# Designing a minibinder against PasA

The target was the PasA protein from Gammaproteobacteria.

Target sequence: MSRMVRDSQVSGLRERLWFGQWMLRQLQAGTAKGSPRGELLALRGAVIFHLYSAVVGLARQALKGQPELLSAPKISLADIEMAATSAGVDSPELQLLSQARSDRNDVMFWLEQEALGLFAASGMARRPQAPAENSLAMAAEDPYAILAHGDLERLEQCCQRVQVLLQDATTLMEEW

Starting binder sequence: DFFMAFLTEEQREVYEKAQELLDNGDDDKALELVREAIKNAKDDADKNVLMIMYYMVKALIAYKRRQ

Computed backbone of the complex, before any changes:
Amino acid sequence: MSRMVRDSQVSGLRERLWFGQWMLRQLQAGTAKGSPRGELLALRGAVIFHLYSAVVGLARQALKGQPELLSAPKISLADIEMAATSAGVDSPELQLLSQARSDRNDVMFWLEQEALGLFAASGMARRPQAPAENSLAMAAEDPYAILAHGDLERLEQCCQRVQVLLQDATTLMEEW
Amino acid sequence: DFFMAFLTEEQREVYEKAQELLDNGDDDKALELVREAIKNAKDDADKNVLMIMYYMVKALIAYKRRQ
């Protein structure tokens, strides 16, 4: 039995959400008891990664009827949207994800921006963008400012948002 | 695997070895393998990816124990 077959069985969308939720619980507990901030940053990055991977997996599932579109690695929602558009594939899931990605008030917009930041050269220690120079100067003085309490609430909202998206998709597919 | 798509060839080898160790029940060795890779990381980008891998392996262990 090949490793790729086992990886496919483990990488189910609900398992990705479970991993994200588990890591969020570790991040919340570590924050409350003052765990080392480098550890908290790694946990934060892991939460974002798993939640985004679940959403990408949902988008990939919308293309399962045309597996040739998935033969090359598609690691972002933008890659999947481009492939679907080029092939003329249209689905309720892809339309919902496209709308969420473009709405700056949707938590999915925030999640995608954070996930893309994880893959940049700065990685998990990516600092939030500040709208003003004074904000940039203050952010530069505290590299761990990104661990503010507001981020934990935003990450919890992301978990809930992903759960709803997966529930809606499974309702359409009649899961048992 | 989605995570595999983000890995360099060298990082992929570490992850595959860790997964083999997990399949064999050698959970502590899997964590140690990734911890050693973090220690020997080439730069901050490499280290960040390997730190995510470390918590992925920990989550896989936790998932196994709840099964």

All structures and binding outcomes described here were predicted by computer, not measured.

## Helix 4 near the target's tryptophans

The first candidate, Ala45Val/Tyr63Leu, was predicted to bind about as well as the starting design, which remained the current lead. Both mutations lay in binder helix 4. Val45 gained a contact with the target's Ala121, while Leu63 stayed against target Trp18 and Phe19 but lacked the tyrosine's hydrogen bond to Glu15. The binder also shifted on the target. Either both mutations mattered little or their effects cancelled.

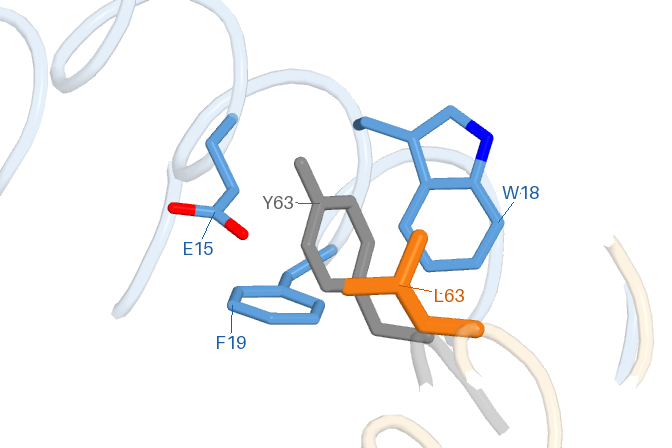
Tyr63Leu beside target Glu15, Trp18 and Phe19, with the old side chain in gray, the new one in orange and target residues in blue. Each close-up shows one of several predicted models, with close polar atoms joined by dashes; only those that persist from model to model count as bonds in the text.

Arg66Gln left predicted binding essentially unchanged and was not kept. Both side chains lay against the target's Trp18, suggesting that this contact did not need arginine's positive charge.

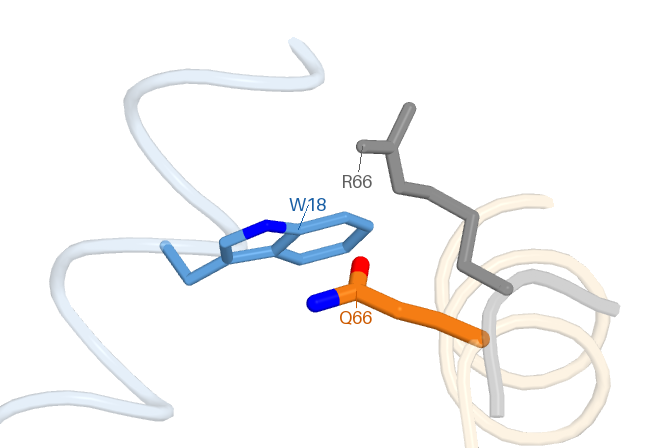
Arg66Gln beside target Trp18.

Ala62Val also made no clear difference to predicted binding. Alanine had touched the target's Trp22, and the larger valine reached Trp18 as well. The binder shifted and gained contacts further along helix 4, but these brought no evident advantage, and the current lead stood.

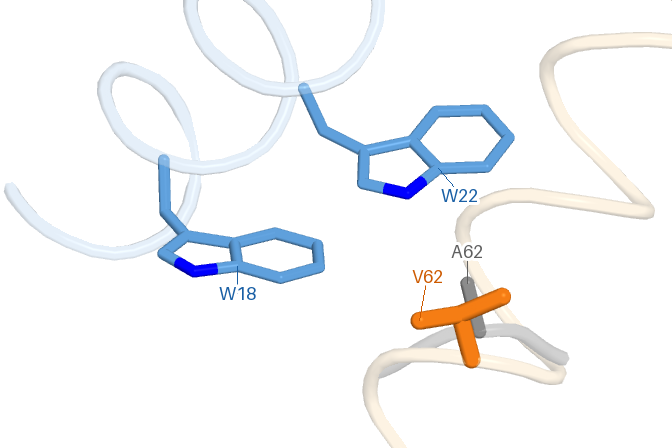
Ala62Val with target Trp18 and Trp22.

## The middle of helix 4

Tyr55Arg was predicted to bind far worse and was discarded. The tyrosine had rested against target Met23, Glu39 and Leu43 and formed a hydrogen bond to Glu39. Arginine might seem a natural partner for that glutamate, but the candidate could not be placed reliably on the target. The site probably favored tyrosine's combination of a flat, nonpolar ring and a polar tip.

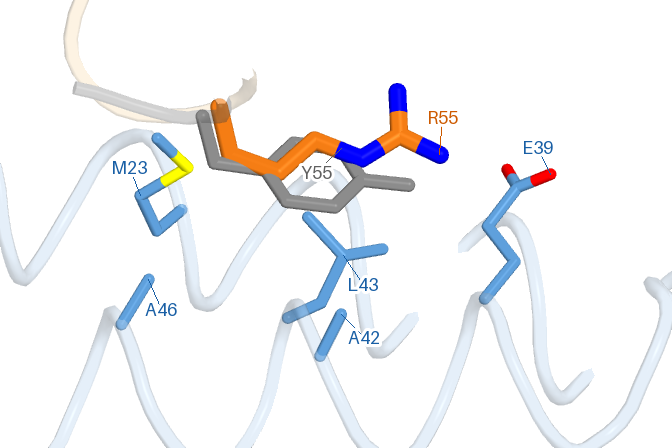
Tyr55Arg among target Met23, Glu39, Ala42, Leu43 and Ala46.

With Glu16Asp/Ile52Glu, predicted binding stayed level, so the current lead was retained. Binder position 16, in helix 2, had no persistent target contact in either form. Ile52 had touched the target's Met124, whereas Glu52 lay against Ala42 and Phe49 in a shifted complex. The binder's Tyr63 also lost its hydrogen bond to target Glu15. The contacts did not explain why a charge was tolerated among nonpolar neighbors.

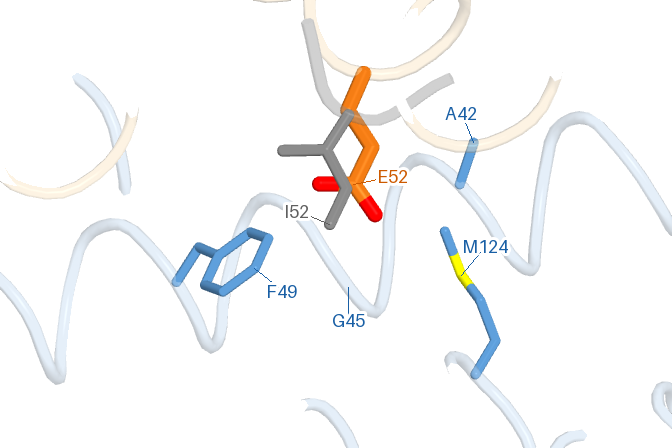
Ile52Glu with target Ala42, Gly45, Phe49 and Met124.

The Met56Phe candidate was predicted to bind far better and became the current lead. Methionine had contacted only the target's His50. Phenylalanine kept that contact and added Phe19 and Met23, while the binder's Ile52 gained a contact with target Gly45. A broad, rigid ring probably filled the space between these aromatic and sulfur-containing side chains better than a slender, flexible chain had.

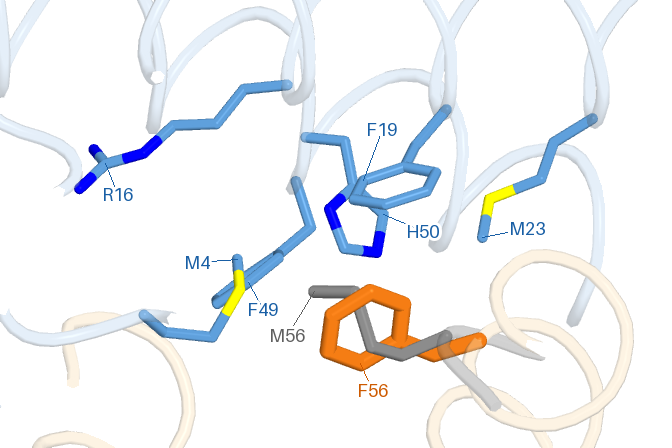
Met56Phe among target Phe19, Met23, Phe49 and His50.

Ala59Gly, made on this new background, was predicted to bind much like the current lead and was not adopted. The alanine methyl group had touched the target's Trp22, while glycine only grazed that region. The binder's Phe56 exchanged its contacts with target Phe19 and Met23 for Ala46 and Phe49, a rearrangement that may have compensated.

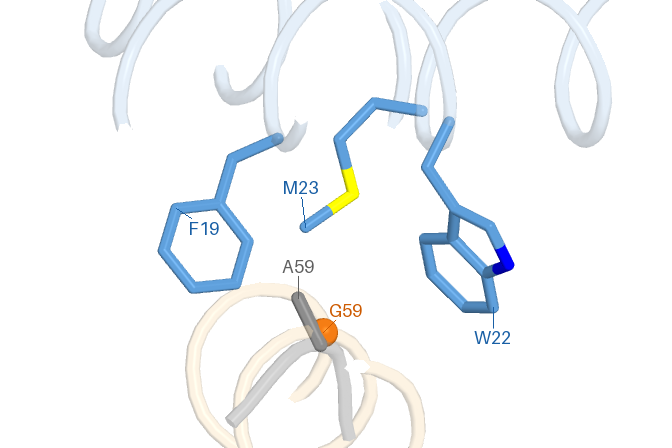
Ala59Gly near target Phe19, Trp22 and Met23.

Ile52Phe was rejected, with predicted binding far worse than that of the current lead. Isoleucine had sat against the target's Gly45 and Ala46, and phenylalanine touched these along with Phe49 and Met124. Such small residues let a partner come close to their helix, so a bulky ring may have hindered the fit despite touching more of the target.

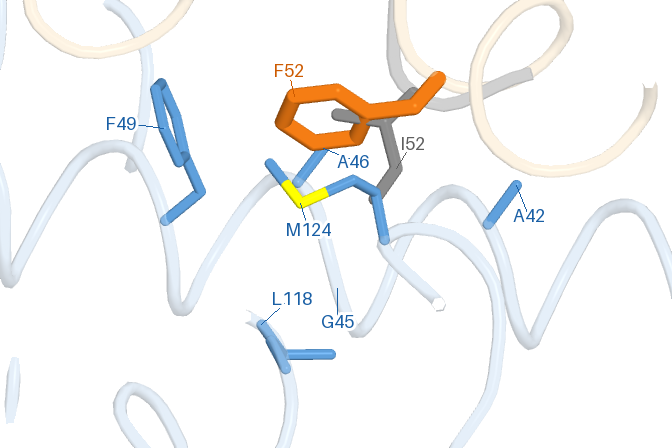
Ile52Phe with target Gly45, Ala46, Phe49 and Met124.

Phe56Leu/Tyr63Leu was likewise predicted to bind far worse and was dropped. Leu56 retained target Phe19 and His50 but no longer reached Met23. Leu63 kept the tyrosine's neighbors without its hydrogen bond, and the binder's Ile52 lost contact with target Gly45. The decline fitted a preference for a ring at position 56, although this candidate could not separate the two mutations.

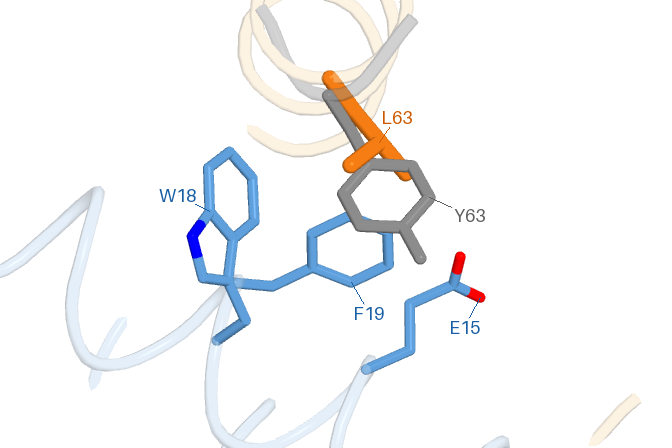
Tyr63Leu against target Glu15, Trp18 and Phe19.

## Helix 1 and the near end of helix 4

Gln19Met/Asn48His was predicted to bind better and replaced the current lead. In binder helix 2, Gln19 had just brushed the target's Met4, and its replacement made no lasting target contact. In helix 4, Asn48 had also lacked a stable contact, but His48 reached target Leu41, Ala42 and Met124. The ring offered a plausible way to cover more nonpolar surface, though neither mutation was tested alone.

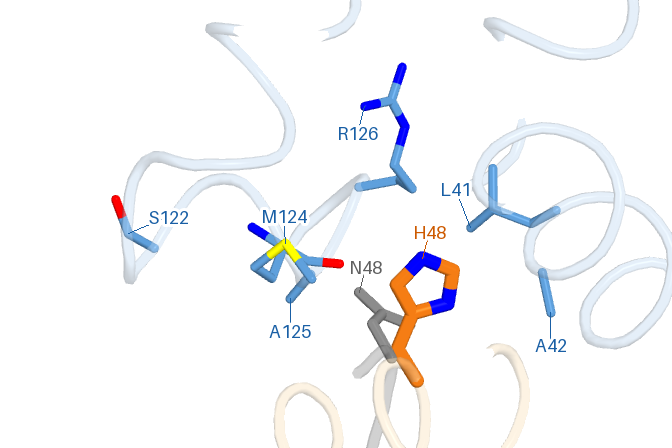
Asn48His near target Leu41, Ala42 and Met124.

Phe2Met/Phe6His, in binder helix 1, was predicted to bind worse and was set aside. The two phenylalanines had shared the target's Phe49, Ile75 and Phe119. Met2 kept most of its predecessor's contacts but traded target Ile75 for Tyr52. The more polar His6 lost Phe49 and Ile75, touching Lys74 and Phe119 instead. Together, the mutations probably covered this hydrophobic patch less well.

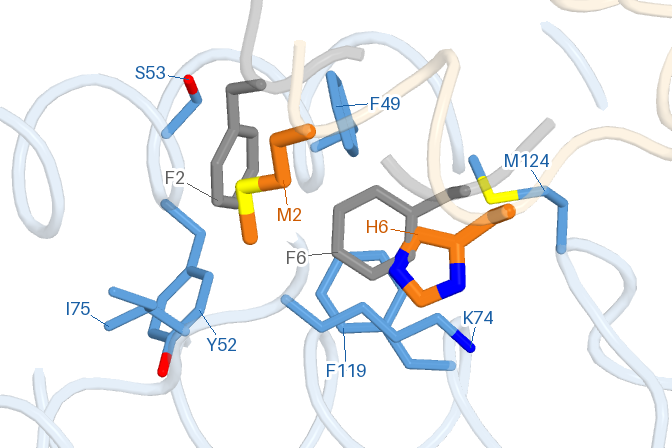
Phe2Met/Phe6His with target Phe49, Tyr52, Lys74, Ile75 and Phe119.

Ile52Phe, repeated in helix 4 of the updated lead, was predicted to bind worse and was not kept. The ring again reached target Phe49 and Met124 but gave up isoleucine's contact with Ala42, and the binder's Phe2 lost contact with target Val56. Seeing a decline on two backgrounds strengthened the inference that this position had little room for a ring.

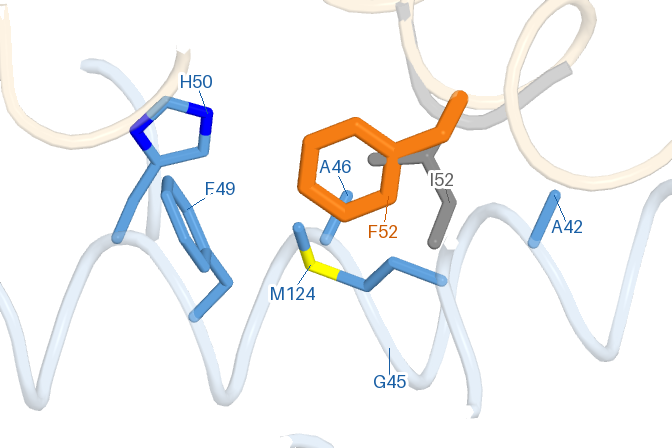
Ile52Phe beside target Ala42, Gly45, Ala46, Phe49 and Met124.

For His48Ala/Phe56Asn, predicted binding was far worse, leaving the current lead in place. Ala48 retained only the target's Met124. Asn56 formed a hydrogen bond to target His50 but lost the packing against Phe19 and Met23, and the binder's Tyr63 lost its hydrogen bond. The new polar interaction apparently could not make up for removing two rings, whose separate contributions remained unresolved.

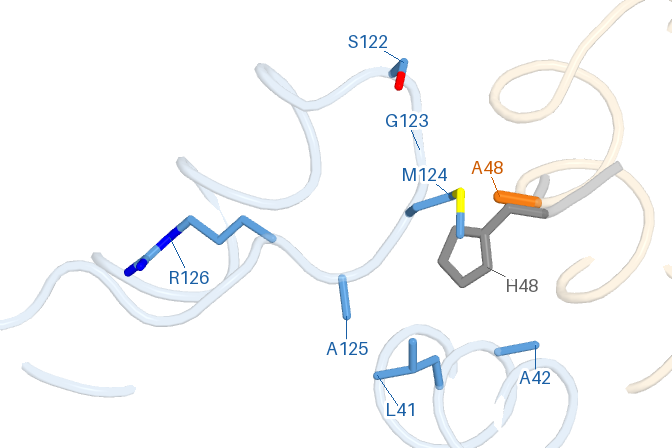
His48Ala near target Leu41, Ala42 and Met124.

Ala5Leu/Met51Leu was predicted to bind better and became the current lead. In helix 1, Leu5 reached the target's Pro73, where alanine had made no regular contact. In helix 4, Leu51 kept target Ala42 but gave up methionine's contacts with Gly38 and Glu39. The binder's Tyr55 and Ala59 both gained contact with target Met23. The benefit could have come from the added nonpolar contact, a better-seated helix 4, or both.

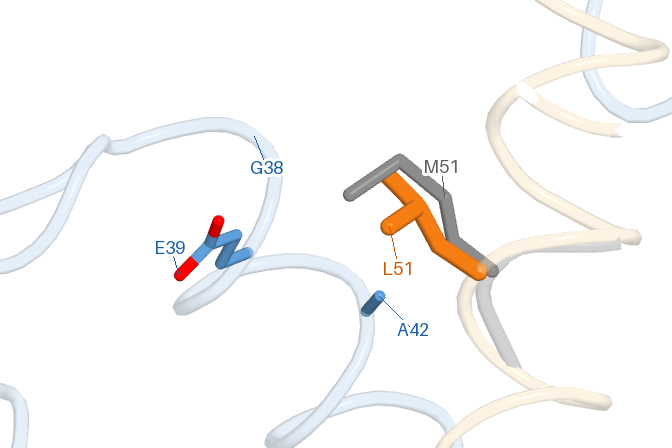
Met51Leu beside target Gly38, Glu39 and Ala42.

Phe3Trp was predicted to bind worse and was not carried forward. Both rings touched only the target's Phe49, so the larger one found no new partner. Meanwhile, the binder's Tyr55 and Ala59 lost contact with target Met23, suggesting that extra bulk in helix 1 disturbed the seating of helix 4.

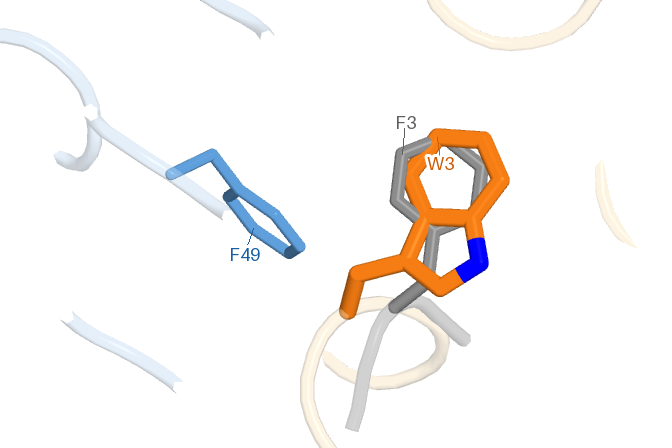
Phe3Trp against target Phe49.

## The assembled interface

The best design overall carried Ala5Leu/Gln19Met/Asn48His/Met51Leu/Met56Phe. It was predicted to bind far better than the starting design, with a confidently modelled interface.

Final binder sequence: DFFMLFLTEEQREVYEKAMELLDNGDDDKALELVREAIKNAKDDADKHVLLIMYYFVKALIAYKRRQ

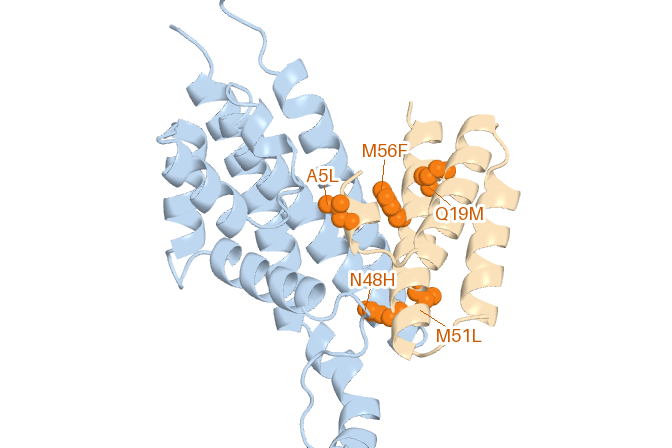
The final complex, with the target in pale blue, the binder in pale orange and side chains that differ from the start as orange spheres.

## What PasA asks of a binder

The predictions favored a largely hydrophobic interface built from two helices, with aromatic rings at particular sites. The clearest support was for binder Phe56, set among target Phe19, Met23 and His50, and binder Tyr55, which combined nonpolar packing with a hydrogen bond to target Glu39. In helix 1, the predictions favored keeping phenylalanines at positions 2, 3 and 6, around the target's Phe49, Ile75 and Phe119.

Binder Leu5, His48 and Leu51 added or adjusted contacts around this core, but each arrived with a second mutation, so its individual value was uncertain. Binder positions 59, 62 and 66, facing the target's tryptophans, tolerated the modest changes tried. The hydrogen bond from binder Tyr63 appeared dispensable and was absent from the final model.

The predictions argued against arginine at binder position 55, phenylalanine at 52 and tryptophan at 3. They also disfavored every candidate that removed the ring at 56 or the pair at 2 and 6. Matching a side chain's size and shape to its site appeared to matter more than simply touching more of the target.